# Nanobody design against tubulin-specific chaperone A

The nanobody covers a largely helical surface of tubulin-specific chaperone A from leotiomyceta. Most of this surface belongs to a helix near the N-terminus, where basic and acidic side chains lie beside a serine and a tyrosine. A helical stretch further along the chain supplies the edge of the site.

Target sequence: MPSPSPLVIATGAVNRLLKEEASYHKELLAQEAEAKAQEEKIKSGQDDEDGNATYILKQHKMVVEQTRAVFKPLRDRINQAVEKLEDLVASEEKTGNASAEELANAKAALEKAKTEEI

Starting nanobody (VHH): QVQLQESGGGLVQAGGSLRLSCAASGSTLRIFDMGWYRQAPGKQREFVAISIDGDTEYAGSVKGRFTISRDNAKNTVYLQMNSLEPEDTAVYYCNVGVAGTDYWGQGTQVTVSA

The predicted pose of the binder on its target:
């Protein structure tokens, strides 16, 4: 079995980072929902445990802000990986070293990156 | 920053099994992206397995024999390696991605004797 080509490696890197970004978006939505639920509990006057409701809300908000801070550096990394993959696709098309399947997978990853940019 | 601690490598006979572990510490963010790579002498580092948010993917050469799993409470990823072959001999590296930054373990040697 031959070693994976740089094209295959770079394709995987793009797909991996896109999945990571999607996972953090999903996580943020869940975290925001938890913070909102805690706020409603406080507003309704429910103090359901040791009177810790305000402390728990503070922790939820901190986690939300930590997750929100992920997206700028992560998007920068995605853009770098996409640029590298674009360069490799152009190079491999000129040299003909990569298989048609490897090129198709690389182009599919680039399409996915453009579609999910928004 | 994130620190990785690998264990579980060693010498095993062909057909045998090993379980690798890699514990991540120092991240304030939830870790979704954990995986394993390997490098045999004179070869480039190659992908083995990855787990991202419950989705798993394997290199074709190990599919059906290796299983990646994780314990999110411990920020630990595992690689169960069954039906080991001499061609699986390599240094195995843990890899963790956090917000686009890759972290690598120091590697653990796996040697499969005929």
């Amino acid at each position: 079995m031959p070693s994976p080509s740089p094209l295959v490696i770079a394709t995987g890197a793009v797909n991996r980072l896109l999945k990571e970004e999607a996972s953090y978006h999903k996580e943020l939505l869940a975290q925001e929902a938890e913070a909102k639920a805690q706020e409603e509990k406080i507003k309704s006057g429910q103090d359901d445990e040791d009177g810790n409701a305000t402390y728990i809300l503070k922790q939820h908000k901190m986690v939300v802000e930590q997750t929100r801070a992920v997206f700028k550096p992560l998007r920068d990394r995605i853009n770098q990986a996409v640029e590298k993959l674009e360069d490799l696709v152009a190079s491999e098309e000129k040299t003909g070293n990569a298989s048609a399947e490897e090129l198709a997978n690389a182009k599919a990853a680039l399409e996915k990156a453009k579609t999910e940019e928004i | 920053q994130v620190q990785l601690q690998e264990s579980g490598g060693g010498l095993v006979q062909a057909g045998g099994s090993l379980r690798l572990s890699c514990a991540a510490s120092g991240s304030t963010l939830r870790i979704f992206d954990m995986g394993w790579y390997r490098q045999a002498p004179g070869k480039q580092r190659e992908f083995v397995a990855i787990s991202i948010d419950g989705d798993t993917e394997y290199a074709g050469s190990v599919k059906g024999r290796f299983t990646i799993s994780r314990d999110n409470a411990k920020n630990t990823v595992y690689l169960q390696m069954n039906s080991l072959e001499p061609e699986d001999t390599a240094v195995y590296y843990c890899n963790v991605g956090v917000a686009g930054t890759d972290y690598w373990g120091q590697g653990t040697q796996v040697t499969v004797s005929a």

Every structure and every effect on binding described here comes from scoring computer-predicted complexes, not from experiment. Numbering runs sequentially along each chain and follows no antibody scheme. Edits are always in the nanobody, and each variant is built on and compared with the reference, the best design up to that point.

## Variant 1

F32→Y/N95→D/G97→Y/G100→W is predicted to destabilize the complex severely, and no reliable binding pose emerges. In the reference, F32 of CDR1 rests against the target's S23, Y24 and E27. In CDR3, N95 hydrogen-bonds to target R16, G97 grazes target R16 and E20, and the G100 backbone bonds to target R77. Replacing both glycines with large aromatic residues may crowd the interface or distort the loop, though no single edit can be blamed. The starting design remains the reference.

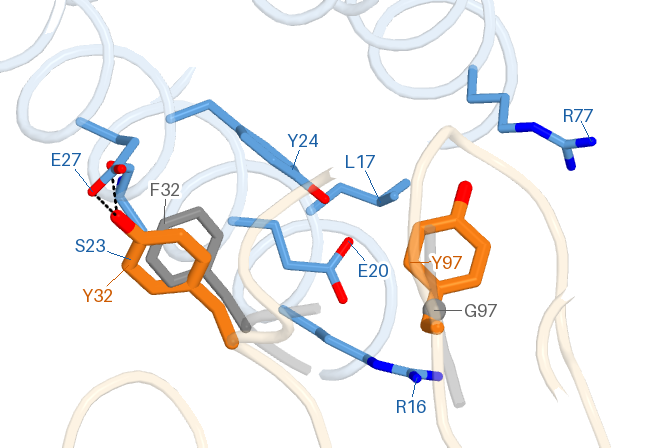
F32→Y and G97→Y near target R16, E20, Y24 and E27, with old side chains gray, new ones orange and target residues blue. These views use one predicted model apiece and draw its polar contacts as dashes; the discussion ignores those that don't recur across predictions.

## Variant 2

With L29→F/D53→A/D55→N/V98→I, predicted binding is much weaker and the nanobody cannot be placed with confidence. The edits remove CDR2's D53, which hydrogen-bonds to target S23 and pairs with target K26, and neutralize D55 near target K19. They also enlarge L29, which lies against target Q66 and V70, and the marginally involved V98. Losing negative charge beside the lysines is one plausible cause. The reference stands.

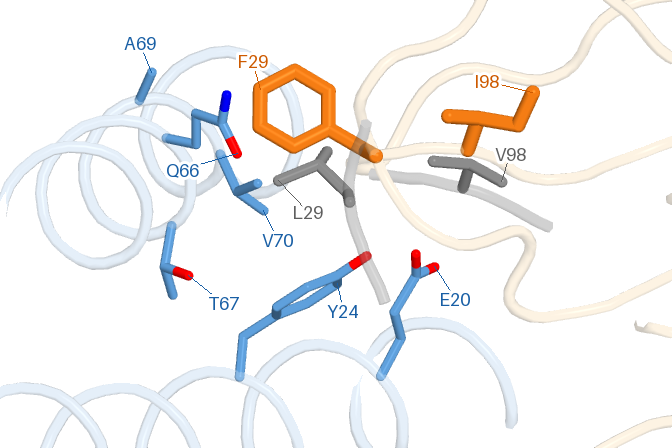
L29→F and V98→I with target E20, Y24, Q66 and V70.

## Variant 3

F32→M/D33→E/D53→P/G97→K is far inferior by the score and yields no dependable pose. CDR1 gives up the F32 ring and lengthens D33, the salt-bridge partner of target R16, while proline cannot make the polar side-chain contacts of D53. A lysine at 97 could pair with the target's E20, but might equally be repelled by the target's R16. None of these edits is kept.

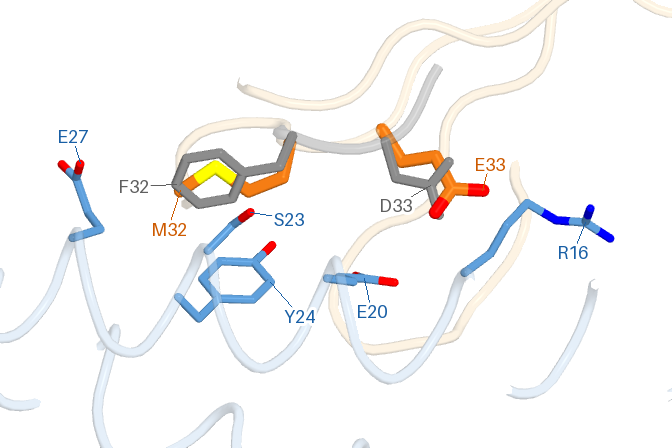
F32→M and D33→E alongside target R16, E20, S23, Y24 and E27.

## Variant 4

T28→Q/R30→L, both in CDR1, is expected to reduce affinity. Position 28 only brushes target Q66 with either side chain. L30 keeps the backbone hydrogen bond to target Y24, but merely leans on target E27, where arginine forms a salt bridge. The missing charge pair is the likeliest explanation, and the reference is unchanged.

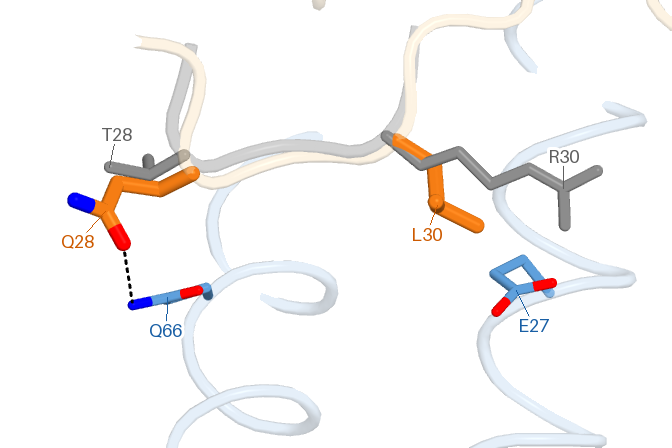
R30→L and T28→Q with target E27 and Q66.

## Variant 5

The CDR3 pair G97→L/D102→E is predicted to stabilize the complex. Where glycine hardly reaches the target, leucine nestles against its R16 and E20. Charged residues have nonpolar stems, and leucine probably fills space along them. E102 preserves the salt bridge to target R16.

Elsewhere, the nanobody's L29 meets target Y24, its G100 backbone bonds to target E20, and its T101 bonds to target R77. Its D33 also no longer sits close to the like-charged target E20. Leucine offers the more obvious explanation for the gain, but the edits are not tested apart. Both carry forward in the new reference.

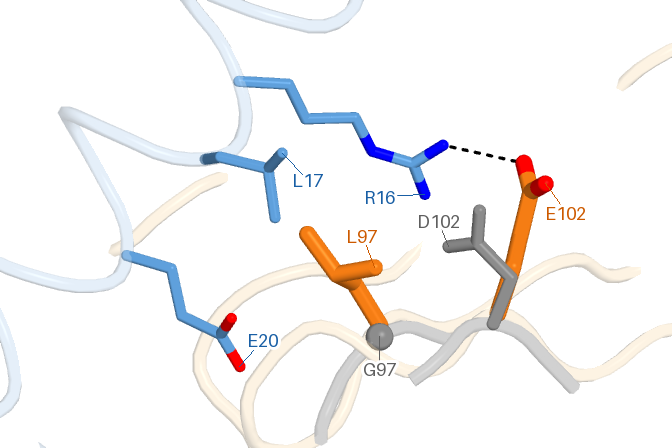
G97→L and D102→E beside target R16, L17 and E20.

## Variant 6

F32→L/D55→N/A99→T/E102→Q is predicted to be strongly deleterious, leaving the binding mode unresolved. In the reference, D55 and E102 form salt bridges with target K19 and R16 respectively, and both become neutral amides here. F32 loses its ring, while A99, which touches target V70 and bonds to target E20 through its backbone, gains a branch. These effects cannot be separated. Variant 5 stays the reference.

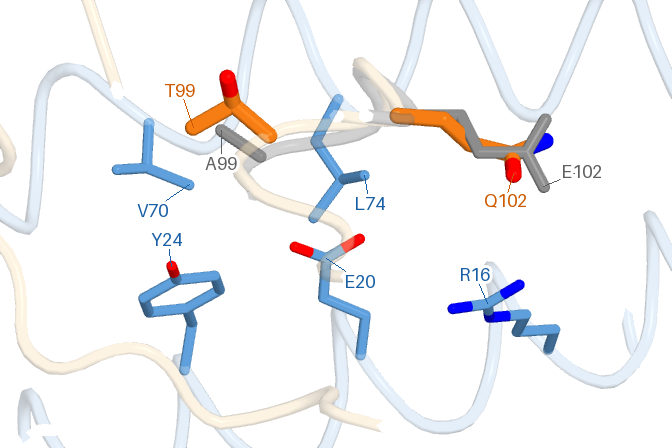
A99→T and E102→Q among target R16, E20, Y24 and V70.

## Variant 7

Predicted binding is weaker for N95→D/V98→T in CDR3. D95 turns a hydrogen bond with target R16 into a salt bridge. T98, replacing a valine with little contact, bonds to target Y24 and, through its backbone, to target E20. Only the bond from the nanobody's T101 to target R77 disappears, so the contacts do not readily explain the result. Burying polar groups may cost more in lost hydration than the new bonds repay. The edits are dropped.

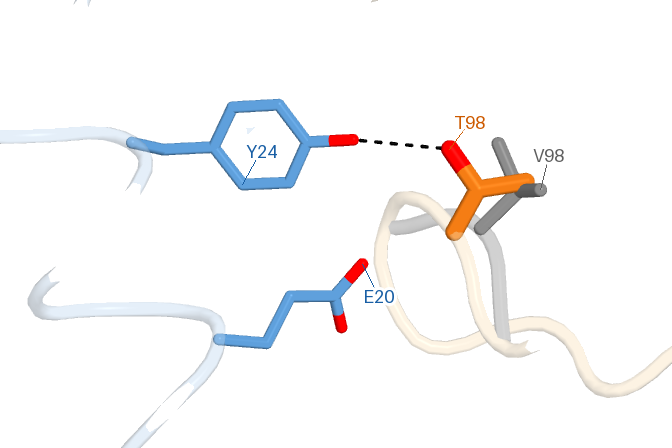
V98→T next to target E20 and Y24.

## Variant 8

V98→T/T101→D is expected to reduce affinity sharply, and no credible pose is found. T101 hydrogen-bonds to target R77 in the reference, so aspartate might seem a natural partner. Variant 7 retains a pose with T98, which casts some suspicion on D101, perhaps because target E20 also lies near this loop. The backgrounds differ at position 95, however. The reference holds.

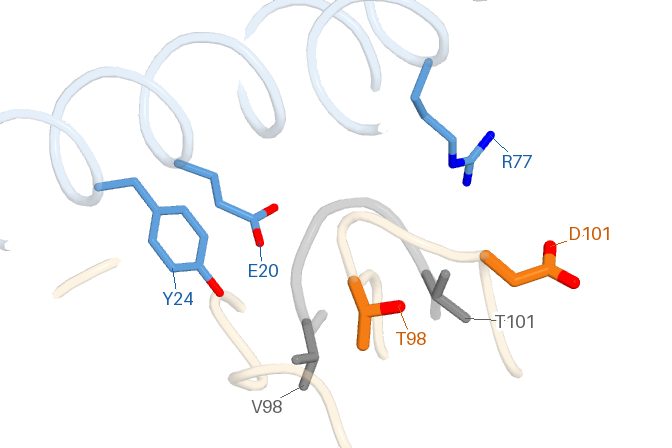
V98→T and T101→D with target E20, Y24 and R77.

## Variant 9

L29→S/D33→Y/I50→E/V98→W is inferior by the score. The smaller S29 only skims target Y24 and V70, which leucine contacts closely. Y33 lies against target R16 but cannot form a salt bridge, and CDR2's E50 makes less contact with that arginine than isoleucine does. The nanobody's N95 loses its bond to the same residue. W98 adds a hydrogen bond to target Y24, apparently too little to offset the looser hold on the arginine. The variant is set aside.

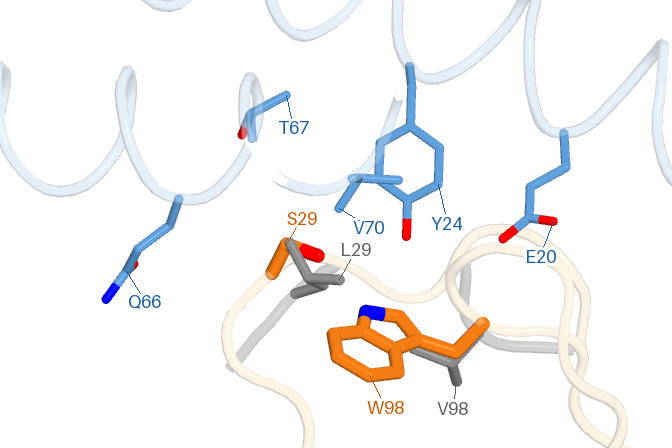
L29→S and V98→W near target E20, Y24, Q66 and V70.

## Variant 10

For R30→W/D33→W, predicted binding is far weaker, with no trustworthy placement of the nanobody. The reference uses these CDR1 residues for salt bridges to target E27 and R16, respectively. Tryptophan can supply neither charge and needs considerable room, so lost pairing and crowding may both contribute. Variant 5 continues as the reference.

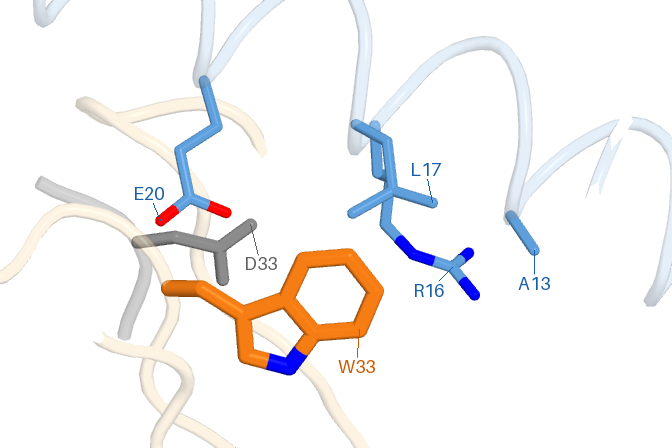
D33→W with target A13, R16, L17 and E20.

## Variant 11

D33→E/N95→S is predicted to be deleterious. E33 keeps the salt bridge to target R16 and adds close contact with it, but the shorter S95 loses asparagine's hydrogen bond and has no consistent partner. The nanobody's A99 gains a backbone bond to target Y24, while its D53 loses packing against target S23. The result suggests that the fit around the arginine matters as well as the charge. Neither edit is retained.

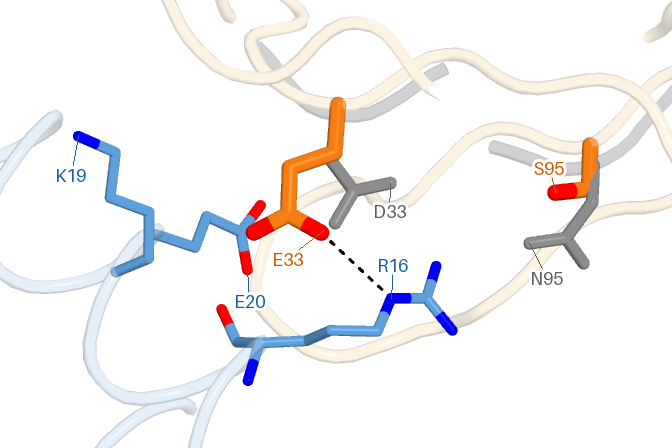
D33→E and N95→S around target R16, K19 and E20.

## Variant 12

L29→G/D33→N/I52→F/G100→P is predicted to destabilize the complex, and the nanobody adopts a different pose. N33 bonds to target E20 and Y24 in place of the salt bridge to target R16. F52 spreads from target K19 onto E20 and S23, while G29 has only a glancing contact with target Q66. P100 sits against target P73 and lacks glycine's backbone bonds to target E20 and R77, consistent with proline having no backbone NH. The new contacts seem not to compensate, and the reference stays.

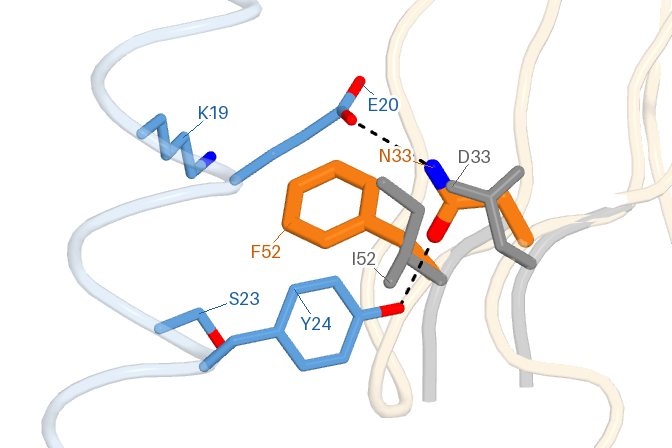
I52→F and D33→N with target K19, E20, S23 and Y24, the old binder being overlaid on the new pose.

## Variant 13

By the score, T28→V/F32→I/D55→V/G100→V is greatly inferior, and its pose is uncertain. T28 contributes little direct contact, but the other edits remove the F32 ring, the D55 salt bridge to target K19 and the flexibility of G100. A branched valine may be unable to adopt the conformation that lets glycine bond to target E20 and R77. Nothing is carried forward.

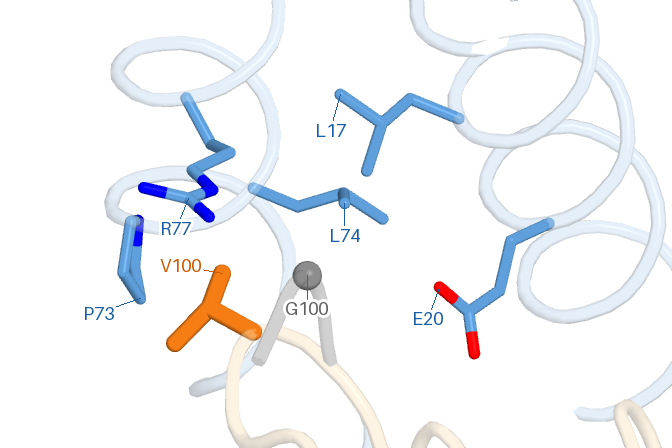
G100→V among target L17, E20, P73, L74 and R77.

## Variant 14

A large drop in affinity is expected from R30→L/F32→N/I52→Q/A99→R, which gives no convincing pose. R30→L costs the salt bridge to target E27, as in variant 4. Polar side chains replace F32 and I52, which lie against the target's N-terminal helix, and a long arginine takes the place of the small A99 beside target V70. Any of these could contribute. The reference remains variant 5.

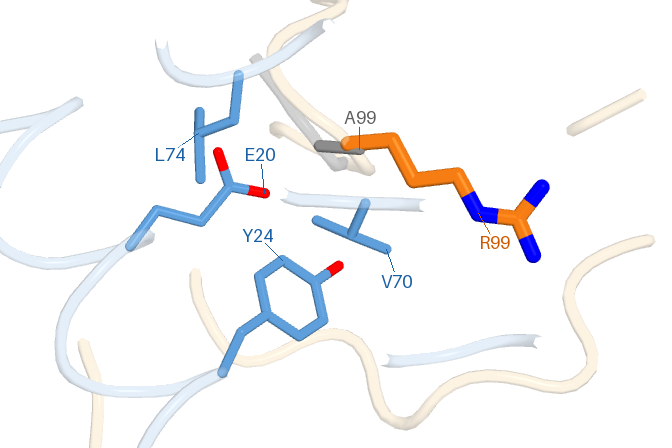
A99→R with target E20, Y24, V70 and L74.

## Variant 15

L29→Q/I52→D/T101→I/E102→Q is predicted to be beneficial. D52 keeps isoleucine's contact with target K19 and adds a salt bridge. I101 rests against target R77 where threonine makes a hydrogen bond, and Q102 holds target R16 by a hydrogen bond in place of a salt bridge. Q29 gives up leucine's contacts with target Y24 and V70 and finds no lasting partner.

The rest of CDR1 shifts its contacts too. R30 exchanges its backbone bond to target Y24 for a hydrogen bond to target S23, and F32 moves from target Y24 and E27 toward K19 and E20. The new charge pair and this reseating may explain the gain, though no edit is isolated. Since E102→Q also appears in variant 6, it evidently does not abolish the pose in every setting. This variant becomes the reference.

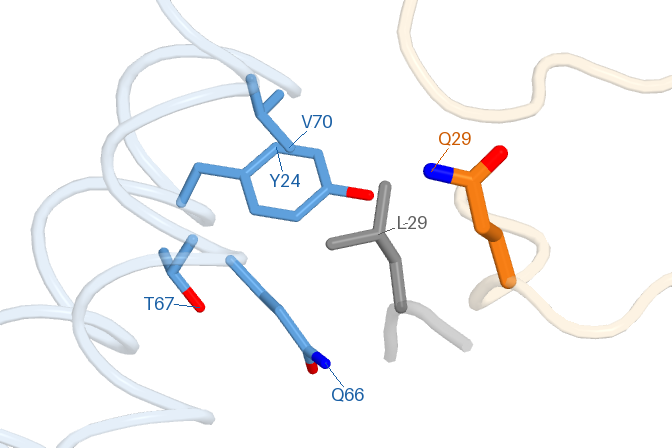
L29→Q beside target Y24, Q66, T67 and V70.

## Variant 16

D53→L/Q102→E is predicted to destabilize the complex substantially. Position 53 only grazes target S23 with either residue. E102 regains the salt bridge to target R16, and the nanobody's R30 adds contact with target E27. However, framework Y37 loses its bond to target R16 and its contact with target I9, and framework Q44 parts from target P6. The loss seems to follow this loosening of the framework, but which edit causes it is unclear. Both are discarded.

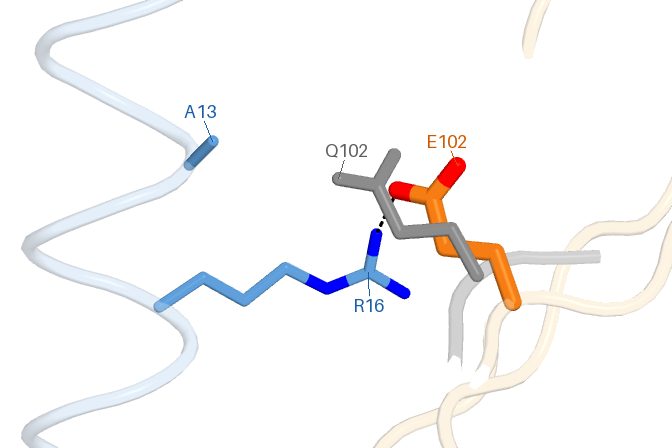
Q102→E with target A13 and R16.

## The best design

Variant 15 is the best overall, with a confidently modelled interface and much stronger predicted binding than the start. It carries L29→Q/I52→D/G97→L/T101→I/D102→Q.

Final nanobody: QVQLQESGGGLVQAGGSLRLSCAASGSTQRIFDMGWYRQAPGKQREFVAISDDGDTEYAGSVKGRFTISRDNAKNTVYLQMNSLEPEDTAVYYCNVLVAGIQYWGQGTQVTVSA

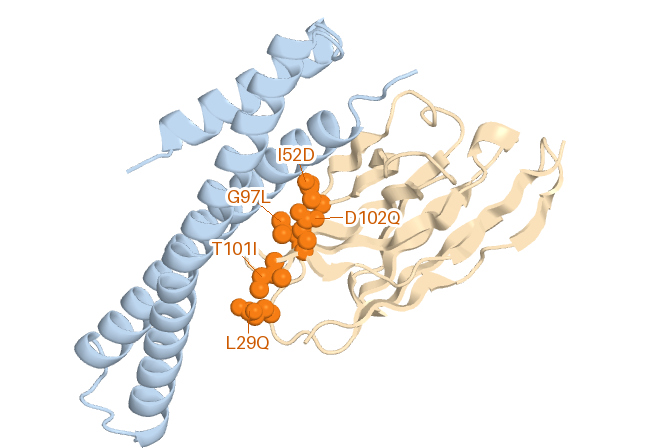
The whole final complex, with the target pale blue, the nanobody pale orange and side chains that differ from the start as orange spheres.

## What this target wants

The predictions favor a binder that surrounds target R16 with mixed chemistry: an acid at 33, neutral hydrogen-bonding groups from Y37, N95 and Q102, and nonpolar bulk from I50 and L97. Acids at binder positions 52 and 55 suit target K19, and an arginine at 30 suits target E27.

They also favor an aromatic F32 against target K19, E20 and S23, and small residues at 99 and 100 whose backbones bond to target E20. The binder's I101 covers target R77, while its framework residues Y37, Q44 and R45 cover the nonpolar patch at target P6 and I9. Position 29 need not make steady contact.

The changes to avoid are replacing F32, removing the charge at 30, 33 or 55, and enlarging 99 or 100, although each is seen only alongside other edits. An extra acid aimed at a target arginine is no assured gain either: variants 7 and 16 both add a salt bridge to target R16, yet are predicted to bind more weakly.